# Shaping a nanobody against an RNA methyltransferase

The only histidine in the target sequence sits in a loop at the binding site, which also takes in an acidic loop and a partly hydrophobic helix face. The target is an RNA methyltransferase from Actinomycetes, possibly just one domain of it, and the binder is a 125-residue nanobody.

Target sequence: MAYDDVLADRVRERLGEDVSVAEKRMFGGLSFLVHGNLVVAVSGDDLLVRVGTESMEDALARPGARPAVMGARTMRGWVFVAGDALDDEVLDSWIKSALTYNATLPAK

Starting nanobody: EVQLVESGGGLVQPGGSLRLSCAASGFTFSKYQMSWVRQAPGKGLEWIGRIYYFDVFNYNPSLKSLVTISRDNSKNTLYLQMNSLRAEDTATYYCAKGSRRRRLGGGGGFGYDYWGQGTTVTVSS

Backbone model:
């Protein structure tokens, strides 16, 4: 497994218990989806967060955030957040940011 | 046993405001998405909006300017604030609970497993 199980448990505990929430192995880690669209993923010790392109500037100004890069490509609308920056309040804030963007997407 | 009980309906004048409540019991309230849905006389169901975890909201675009959904997890209560009411807002208003997920490998879909009995709002002079 290429992801922190403790961080994954912390994410799981914060998401809902209804049918909208799913987990899938993706991006070399564990992805959490709401209504079929990725919200966050745990990859190694870090959290991948989908904030959308319009929120990138604000997201990247936050401690521990960096652009998400897949090979040579920067994934616009996505940030990685270092796991050592993720106390409970910070994790809640990132998950809320991700859910806020997720709510703008059509369900799949 | 899951129960959802709507209240706060009644007669209101055009241009008025009304707050509906949905008292919930029998489940961990904060862990489920919740929705408001209405049915005008002689019409089908119209989804108003939903609230997710962390109080993230999604509204029907046609109603977005008229309504506000909120919840109070300490009181297990969902609210619908309606403003600038019009005659076409006359309807029975229901709250609905997102369906329970059986396991994390499935799902990602939609569905409501419990509905309230509804509360009737009449907008008339």
């Amino acid at each position: 497994m290429a992801y922190d199980d403790v961080l994954a448990d912390r994410v799981r505990e914060r998401l809902g218990e209804d049918v909208s929430v799913a987990e899938k192995r993706m991006f070399g880690g564990l992805s959490f989806l709401v209504h079929g669209n990725l919200v966050v993923a745990v990859s190694g010790d870090d959290l991948l967060v989908r904030v959308g392109t319009e929120s990138m500037e604000d997201a990247l100004a936050r401690p521990g955030a960096r652009p998400a890069v897949m090979g040579a490509r920067t994934m616009r609308g996505w940030v990685f957040v270092a796991g050592d920056a993720l106390d409970d309040e910070v994790l809640d804030s990132w998950i809320k940011s991700a859910l806020t963007y997720n709510a703008t997407l059509p369900a799949k | 046993e899951v129960q959802l009980v709507e209240s706060g309906g009644g007669l209101v004048q055009p241009g008025g405001s009304l707050r509906l409540s949905c008292a919930a019991s029998g489940f961990t309230f904060s862990k489920y998405q919740m929705s408001w849905v209405r049915q005008a006389p002689g019409k089908g169901l119209e989804w108003i909006g939903r609230i997710y975890y962390f109080d993230v909201f999604n509204y029907n675009p046609s109603l977005k300017s008229l309504v506000t959904i909120s919840r109070d997890n300490s009181k297990n209560t969902l609210y619908l604030q309606m403003n600038s009411l019009r005659a076409e807002d006359t309807a029975t208003y229901y709250c609905a609970k997102g369906s329970r997920r059986r396991r994390l490998g499935g799902g990602g879909g939609f569905g409501y497993d419990y509905w309230g009995q509804g509360t009737t709002v009449t907008v008339s002079s």

Every complex here is a computed model, and every binding outcome is predicted from such models, not measured.

At the start, the nanobody's CDR1 and CDR3 loops hold the acidic loop around target E17, D18 and V19. CDR2 reaches the histidine, target H35, and the helix bearing target I95 and L99.

Each mutant is built from and compared with the incumbent, the best design so far. Residues belong to the nanobody unless marked as the target's, and numbering runs sequentially along each chain, without an antibody scheme.

## 1. F54R/G108H

Q: Is the F54R/G108H mutant a poorer binder than the starting design?

A: Yes, it is predicted to be far poorer. In CDR2, F54 rests against target R14, D92, I95, K96 and L99, while G108 in CDR3 shares a backbone hydrogen bond with target V19. The mutant cannot be placed reliably on the target. Arginine plausibly suits this hydrophobic, partly basic patch badly, but either change could be responsible. The starting design stays.

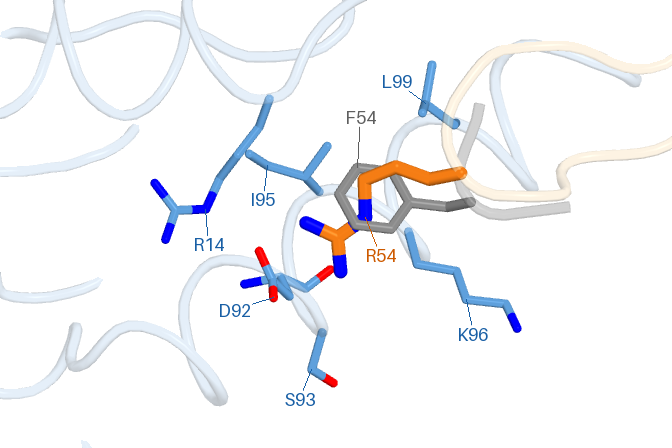
F54R laid onto the earlier pose near target R14, I95, K96 and L99, with the old side chain gray, the new one orange and target residues blue. Each close-up shows one of several predicted models, with close polar atoms joined by dashes; the description keeps to bonds found in a majority of the models.

## 2. F54D/G106W

Q: Does F54D/G106W weaken binding?

A: Yes, predicted binding is much weaker. Aspartate replaces the ring that covers target I95 and L99, and tryptophan replaces a CDR3 glycine that only grazes target V21 and A22. No dependable complex emerges. Burying a charge and crowding the loop are both possible causes, and the pair is dropped.

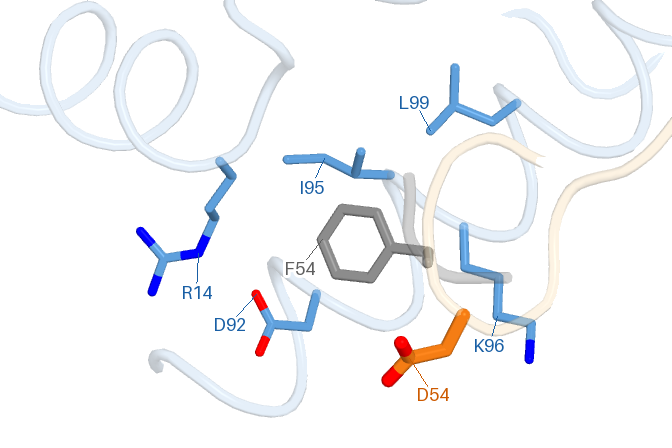
F54D laid onto the earlier pose among target R14, D92, I95, K96 and L99.

## 3. G107Y

Q: Is G107Y positive, negative or null for affinity?

A: Strongly negative, by prediction. G107 in CDR3 hardly meets target V19 and A22, yet tyrosine here leaves no convincing binding mode. Lost contacts explain little, so the loop may need glycine's small size or backbone freedom. G107 stays.

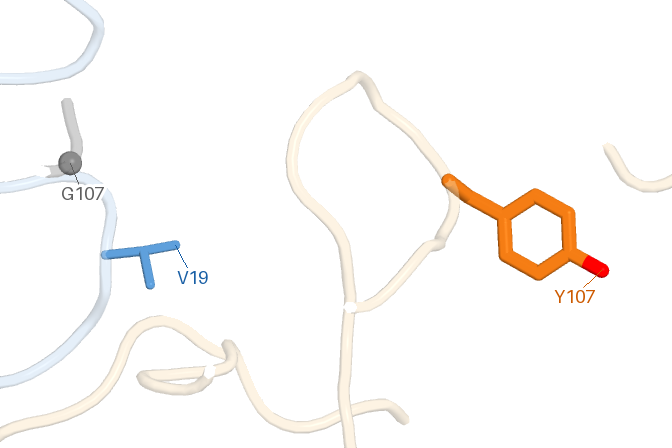
G107Y laid onto the earlier pose beside target V19.

## 4. S99R/G108D

Q: If I introduce S99R/G108D, does binding go down?

A: No, it is predicted to go up. In CDR3, R99 keeps serine's backbone hydrogen bond and packing with target V19, while D108 only brushes that valine, which glycine bonds through its backbone. Elsewhere, Y32 gains a hydrogen bond to target E17 and V56 reaches target T100, but Q33 loses hydrogen bonds to target D18 and H35. The interface may settle differently, and neither change can be credited alone. Both carry forward.

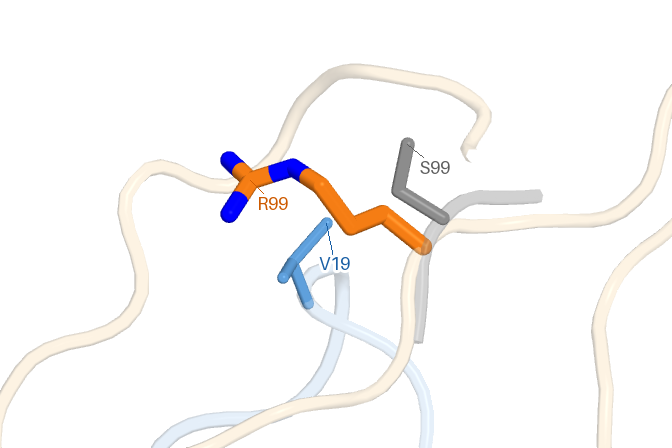
S99R beside target V19.

## 5. R99Y/G107I

Q: What does R99Y/G107I do to target engagement?

A: Much weaker engagement is expected. In the incumbent, R99 holds target V19 and G107 lies loosely by target V19 and A22. The mutant has no trustworthy placement. A rigid ring and a branched side chain might each distort this stretch of CDR3, so the cause is unresolved. Neither is kept.

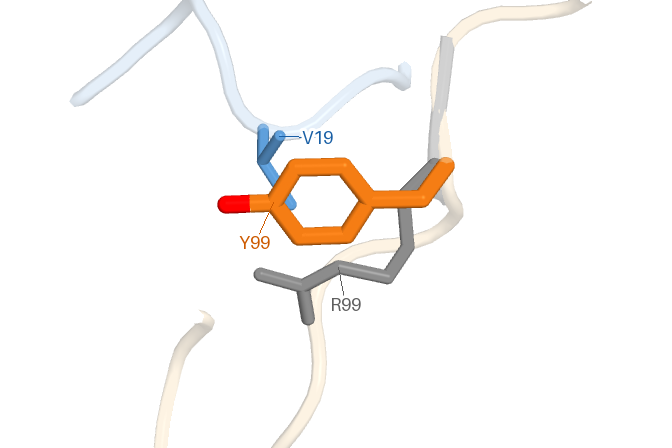
R99Y laid onto the earlier pose beside target V19.

## 6. F57T

Q: Does F57T reduce binding to the target?

A: No, it increases predicted binding. Phenylalanine and threonine at this CDR2 position both make only glancing contact with target A103, so the contacts do not explain the gain. A small polar residue may suit a spot where a ring finds little to cover. F57T joins the incumbent.

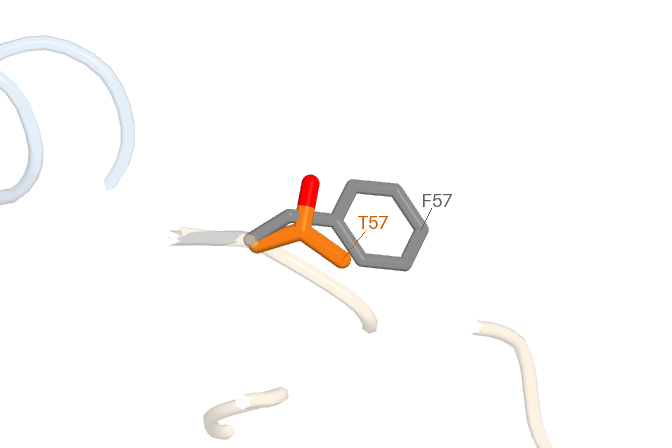
F57T, with no target residue near enough to draw.

## 7. V56L

Q: Is the V56L mutant a poorer binder than the incumbent?

A: Yes, a far poorer one in the models. V56 in CDR2 lies against target L99 and T100, whereas leucine meets only the first. Its neighbours suffer too: Y53 loses target L99, and F54 loses target R14 and D92. The longer side chain may lever CDR2 away from the helix. Valine stays.

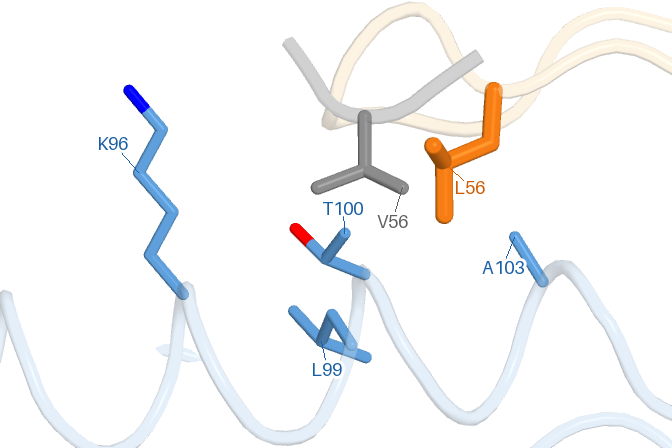
V56L facing target K96, L99, T100 and A103.

## 8. L104R

Q: Does L104R weaken binding?

A: No, it is predicted to strengthen it. Arginine at this CDR3 position retains leucine's packing and backbone hydrogen bond with target E23. It also leans on target R12, despite their like charges, and R101 gains packing with target V19. The added contact, perhaps helped by the acidity of target E23, seems to outweigh the repulsion. L104R carries forward.

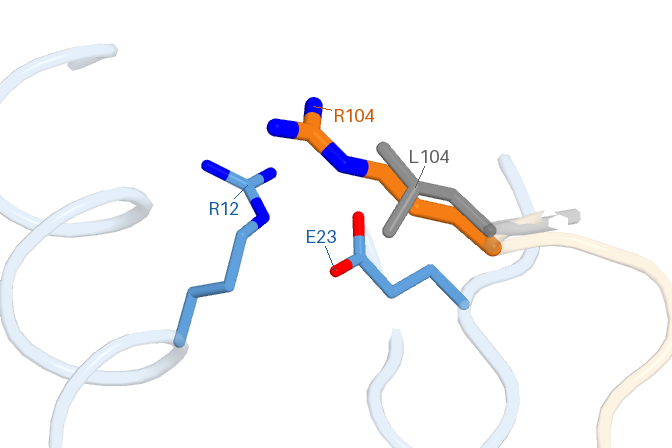
L104R with target R12 and E23.

## 9. K31Y

Q: How does K31Y rate for affinity: positive, negative or null?

A: The prediction is strongly negative. K31 in CDR1 contacts target E17 and hydrogen-bonds to the backbone of target E13. Tyrosine gives up that bond, adding packing with target G16 and a backbone bond with target D18.

Although Q33 regains hydrogen bonds, Y53 loses its bonds to target D18 and S20, G109 loses its bond to target V19, and R101 nears the like-charged target R12. The ring apparently shifts the hold on the whole acidic loop. Lysine stays.

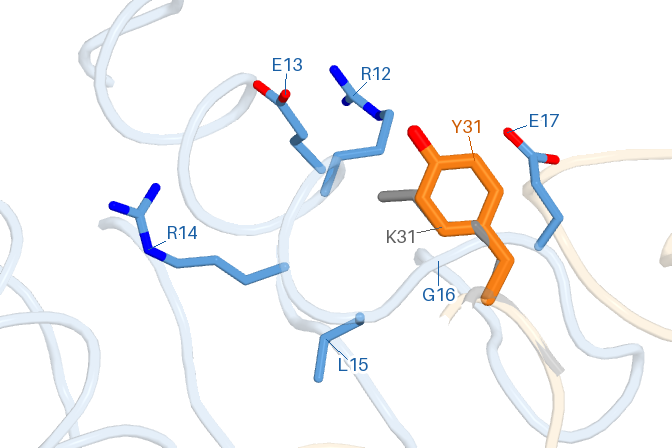
K31Y along target residues R12 to E17.

## 10. Y52L

Q: If I make Y52L, does binding go down?

A: No, predicted binding holds about steady. Y52 in CDR2 sits against target V34 and H35 and hydrogen-bonds to the histidine. Leucine scarcely reaches either, but Q33 picks up a hydrogen bond to target H35, which may compensate. With no clear gain, the incumbent keeps tyrosine.

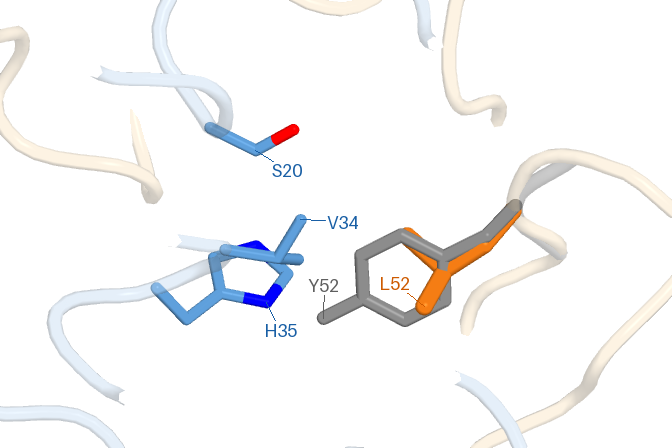
Y52L near target S20, V34 and H35.

## 11. V56S

Q: What is the consequence of V56S for target engagement?

A: Weaker engagement is predicted. Serine gives up valine's packing with target L99 and T100 and merely skims target A103. Taken with V56L, this suggests that the helix favors a side chain here that is both hydrophobic and compact. The change is set aside.

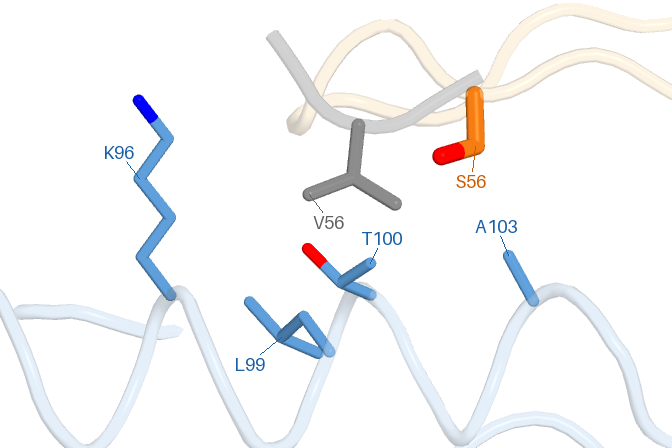
V56S facing target K96, L99, T100 and A103.

## 12. R50Q/Y53R

Q: Does R50Q/Y53R reduce binding?

A: No, computed binding is about the same. In CDR2, Q50 largely loses arginine's contact with target H35. Y53 nestles among target L15, G16, V21 and L99 and hydrogen-bonds to target D18 and S20. Of these partners, R53 keeps only target L15 and G16, adding a bond to the backbone of target R14.

Q33 trades packing with target D18 for a bond to target H35, while N58 and G109 lose bonds to the target backbone. Gains and losses may cancel, and the incumbent stands.

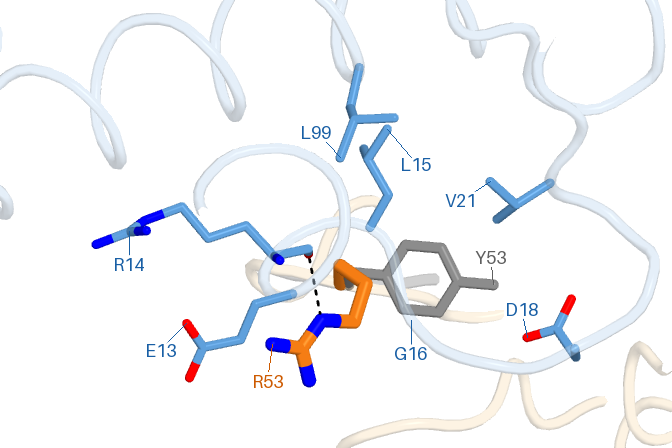
Y53R, from the double mutant, near target R14, L15, G16, D18 and L99.

## 13. R99Y

Q: Is R99Y alone a poorer binder than the incumbent?

A: Yes, it is predicted to be far poorer. Arginine packs and makes a backbone bond with target V19, but the tyrosine mutant finds no reliable fit. This change is therefore damaging even without G107I. Since serine and arginine both make the contact, the trouble may be the ring's width and rigidity. R99 stays.

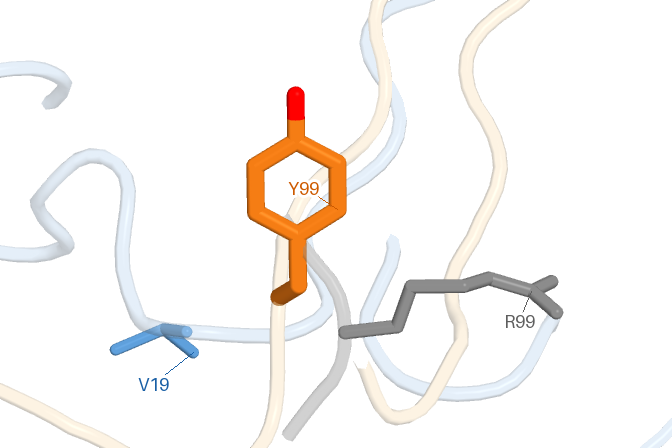
R99Y beside target V19.

## 14. N58M

Q: Does N58M weaken binding?

A: Yes, severely, according to the prediction. N58 in CDR2 hydrogen-bonds to the backbone of target A103, at the end of the helix. Methionine's side chain cannot donate such a bond, and the modelled complex becomes uncertain. Losing the polar anchor, adding length or both could be responsible. Asparagine is retained.

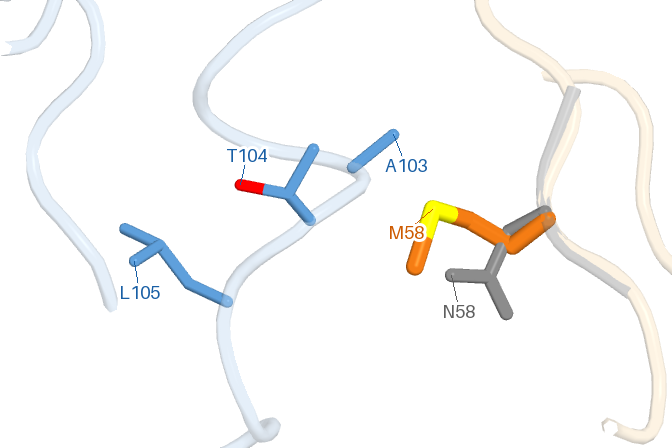
N58M laid onto the earlier pose near target A103, T104 and L105.

## 15. Y53F/N58T

Q: Is Y53F/N58T positive, negative or null for affinity?

A: Negative, the models suggest. F53 still meets target L15, G16 and V21, but it leaves target L99 and has no hydroxyl for target D18 and S20. T58 touches target A103 without asparagine's hydrogen bond. V56 also loses target T100, and G109 its bond to target V19. The missing polar contacts probably matter, though the two changes cannot be weighed separately. Both are dropped.

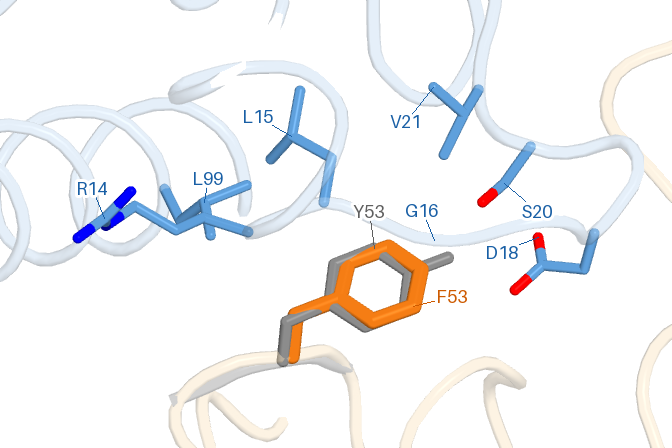
Y53F among target L15, G16, D18, S20, V21 and L99.

## 16. R104E/D108I

Q: If I introduce R104E/D108I, does binding go down?

A: Yes, predicted binding drops sharply. In the incumbent, R104 contacts target R12 and E23, and D108 by now has a backbone hydrogen bond with target V19. Neither replacement keeps a stable contact. R101 gains bonds to the backbone of target G16 and D18, but V56 loses target T100 and G109 its bond to target V19. Glutamate may be repelled by target E23, or isoleucine may strain the loop. The incumbent remains.

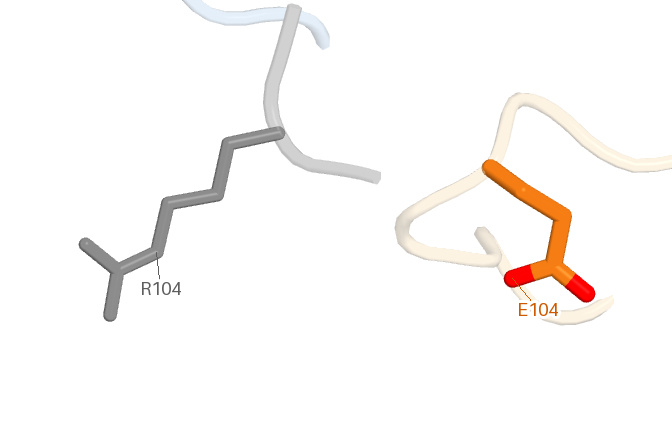
R104E, with the old binder laid onto the new pose and no target residue near enough to draw.

## 17. Y53R

Q: What does Y53R alone do to target engagement?

A: Engagement is predicted to weaken. Arginine bonds to the backbone of target E13 and R14 and lies along target R14, L15 and G16. It forfeits tyrosine's bonds to target D18 and S20 and its packing with target V21 and L99, while N58 loses its bond to target A103.

Because R50Q/Y53R holds level against the same incumbent, R50Q appears to offset this cost, perhaps by limiting positive charge in CDR2. Tyrosine stays.

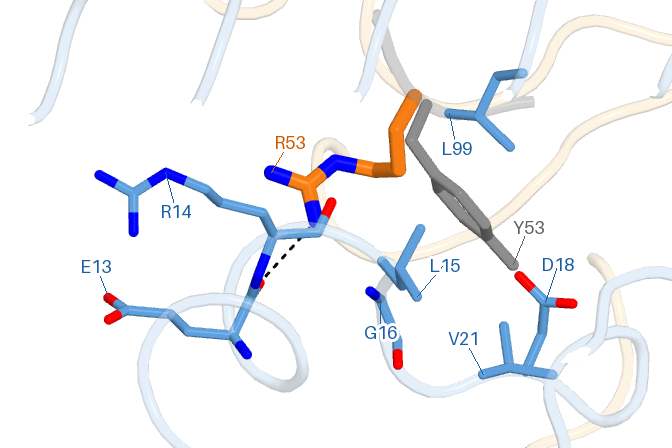
Y53R near target E13, R14, L15, G16, D18, V21 and L99.

## The resulting design

The best design overall is F57T/S99R/L104R/G108D. It is predicted to bind far better than the start, and its interface is modelled with confidence.

Final nanobody: EVQLVESGGGLVQPGGSLRLSCAASGFTFSKYQMSWVRQAPGKGLEWIGRIYYFDVTNYNPSLKSLVTISRDNSKNTLYLQMNSLRAEDTATYYCAKGRRRRRRGGGDGFGYDYWGQGTTVTVSS

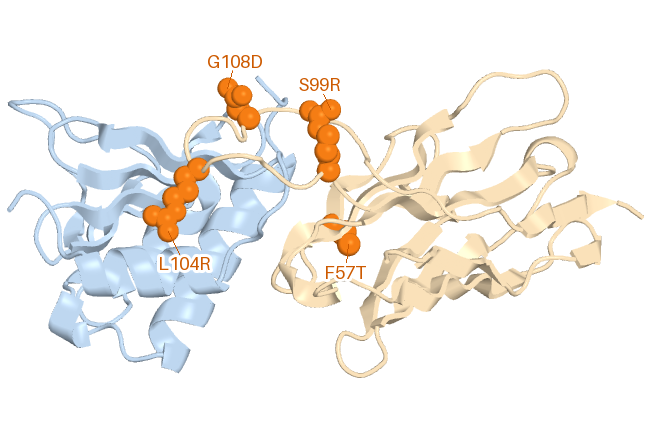
The final complex, with the target pale blue, the nanobody pale orange and side chains that differ from the start shown as orange spheres.

## What this target wants from a binder

Along the helix, the predictions favor closely fitted hydrophobic residues: F54 against target I95 and L99, and a compact V56 against target L99 and T100. At the edge, they favor N58 bonding to the backbone of target A103, with threonine over phenylalanine at 57. Y53 links the helix to the acidic loop, packing with its ring and bonding to target D18 and S20. Position 52, beside target H35, is more forgiving and accepts leucine.

The acidic loop is held largely through backbone hydrogen bonds from K31, R99, R101, D108 and G109, so side chains here probably matter for the loop shapes they allow. The predictions favor lysine at 31, glycine at 107, R99 paired with D108, and arginine at 104 beside target E23.

They disfavor tyrosine at 31, 99 or 107, leucine or serine at 56, methionine at 58, and Y53R on its own. Charge at 54, removal of the Y53 hydroxyl and glutamate at 104 also look risky, although each appears only alongside a second change.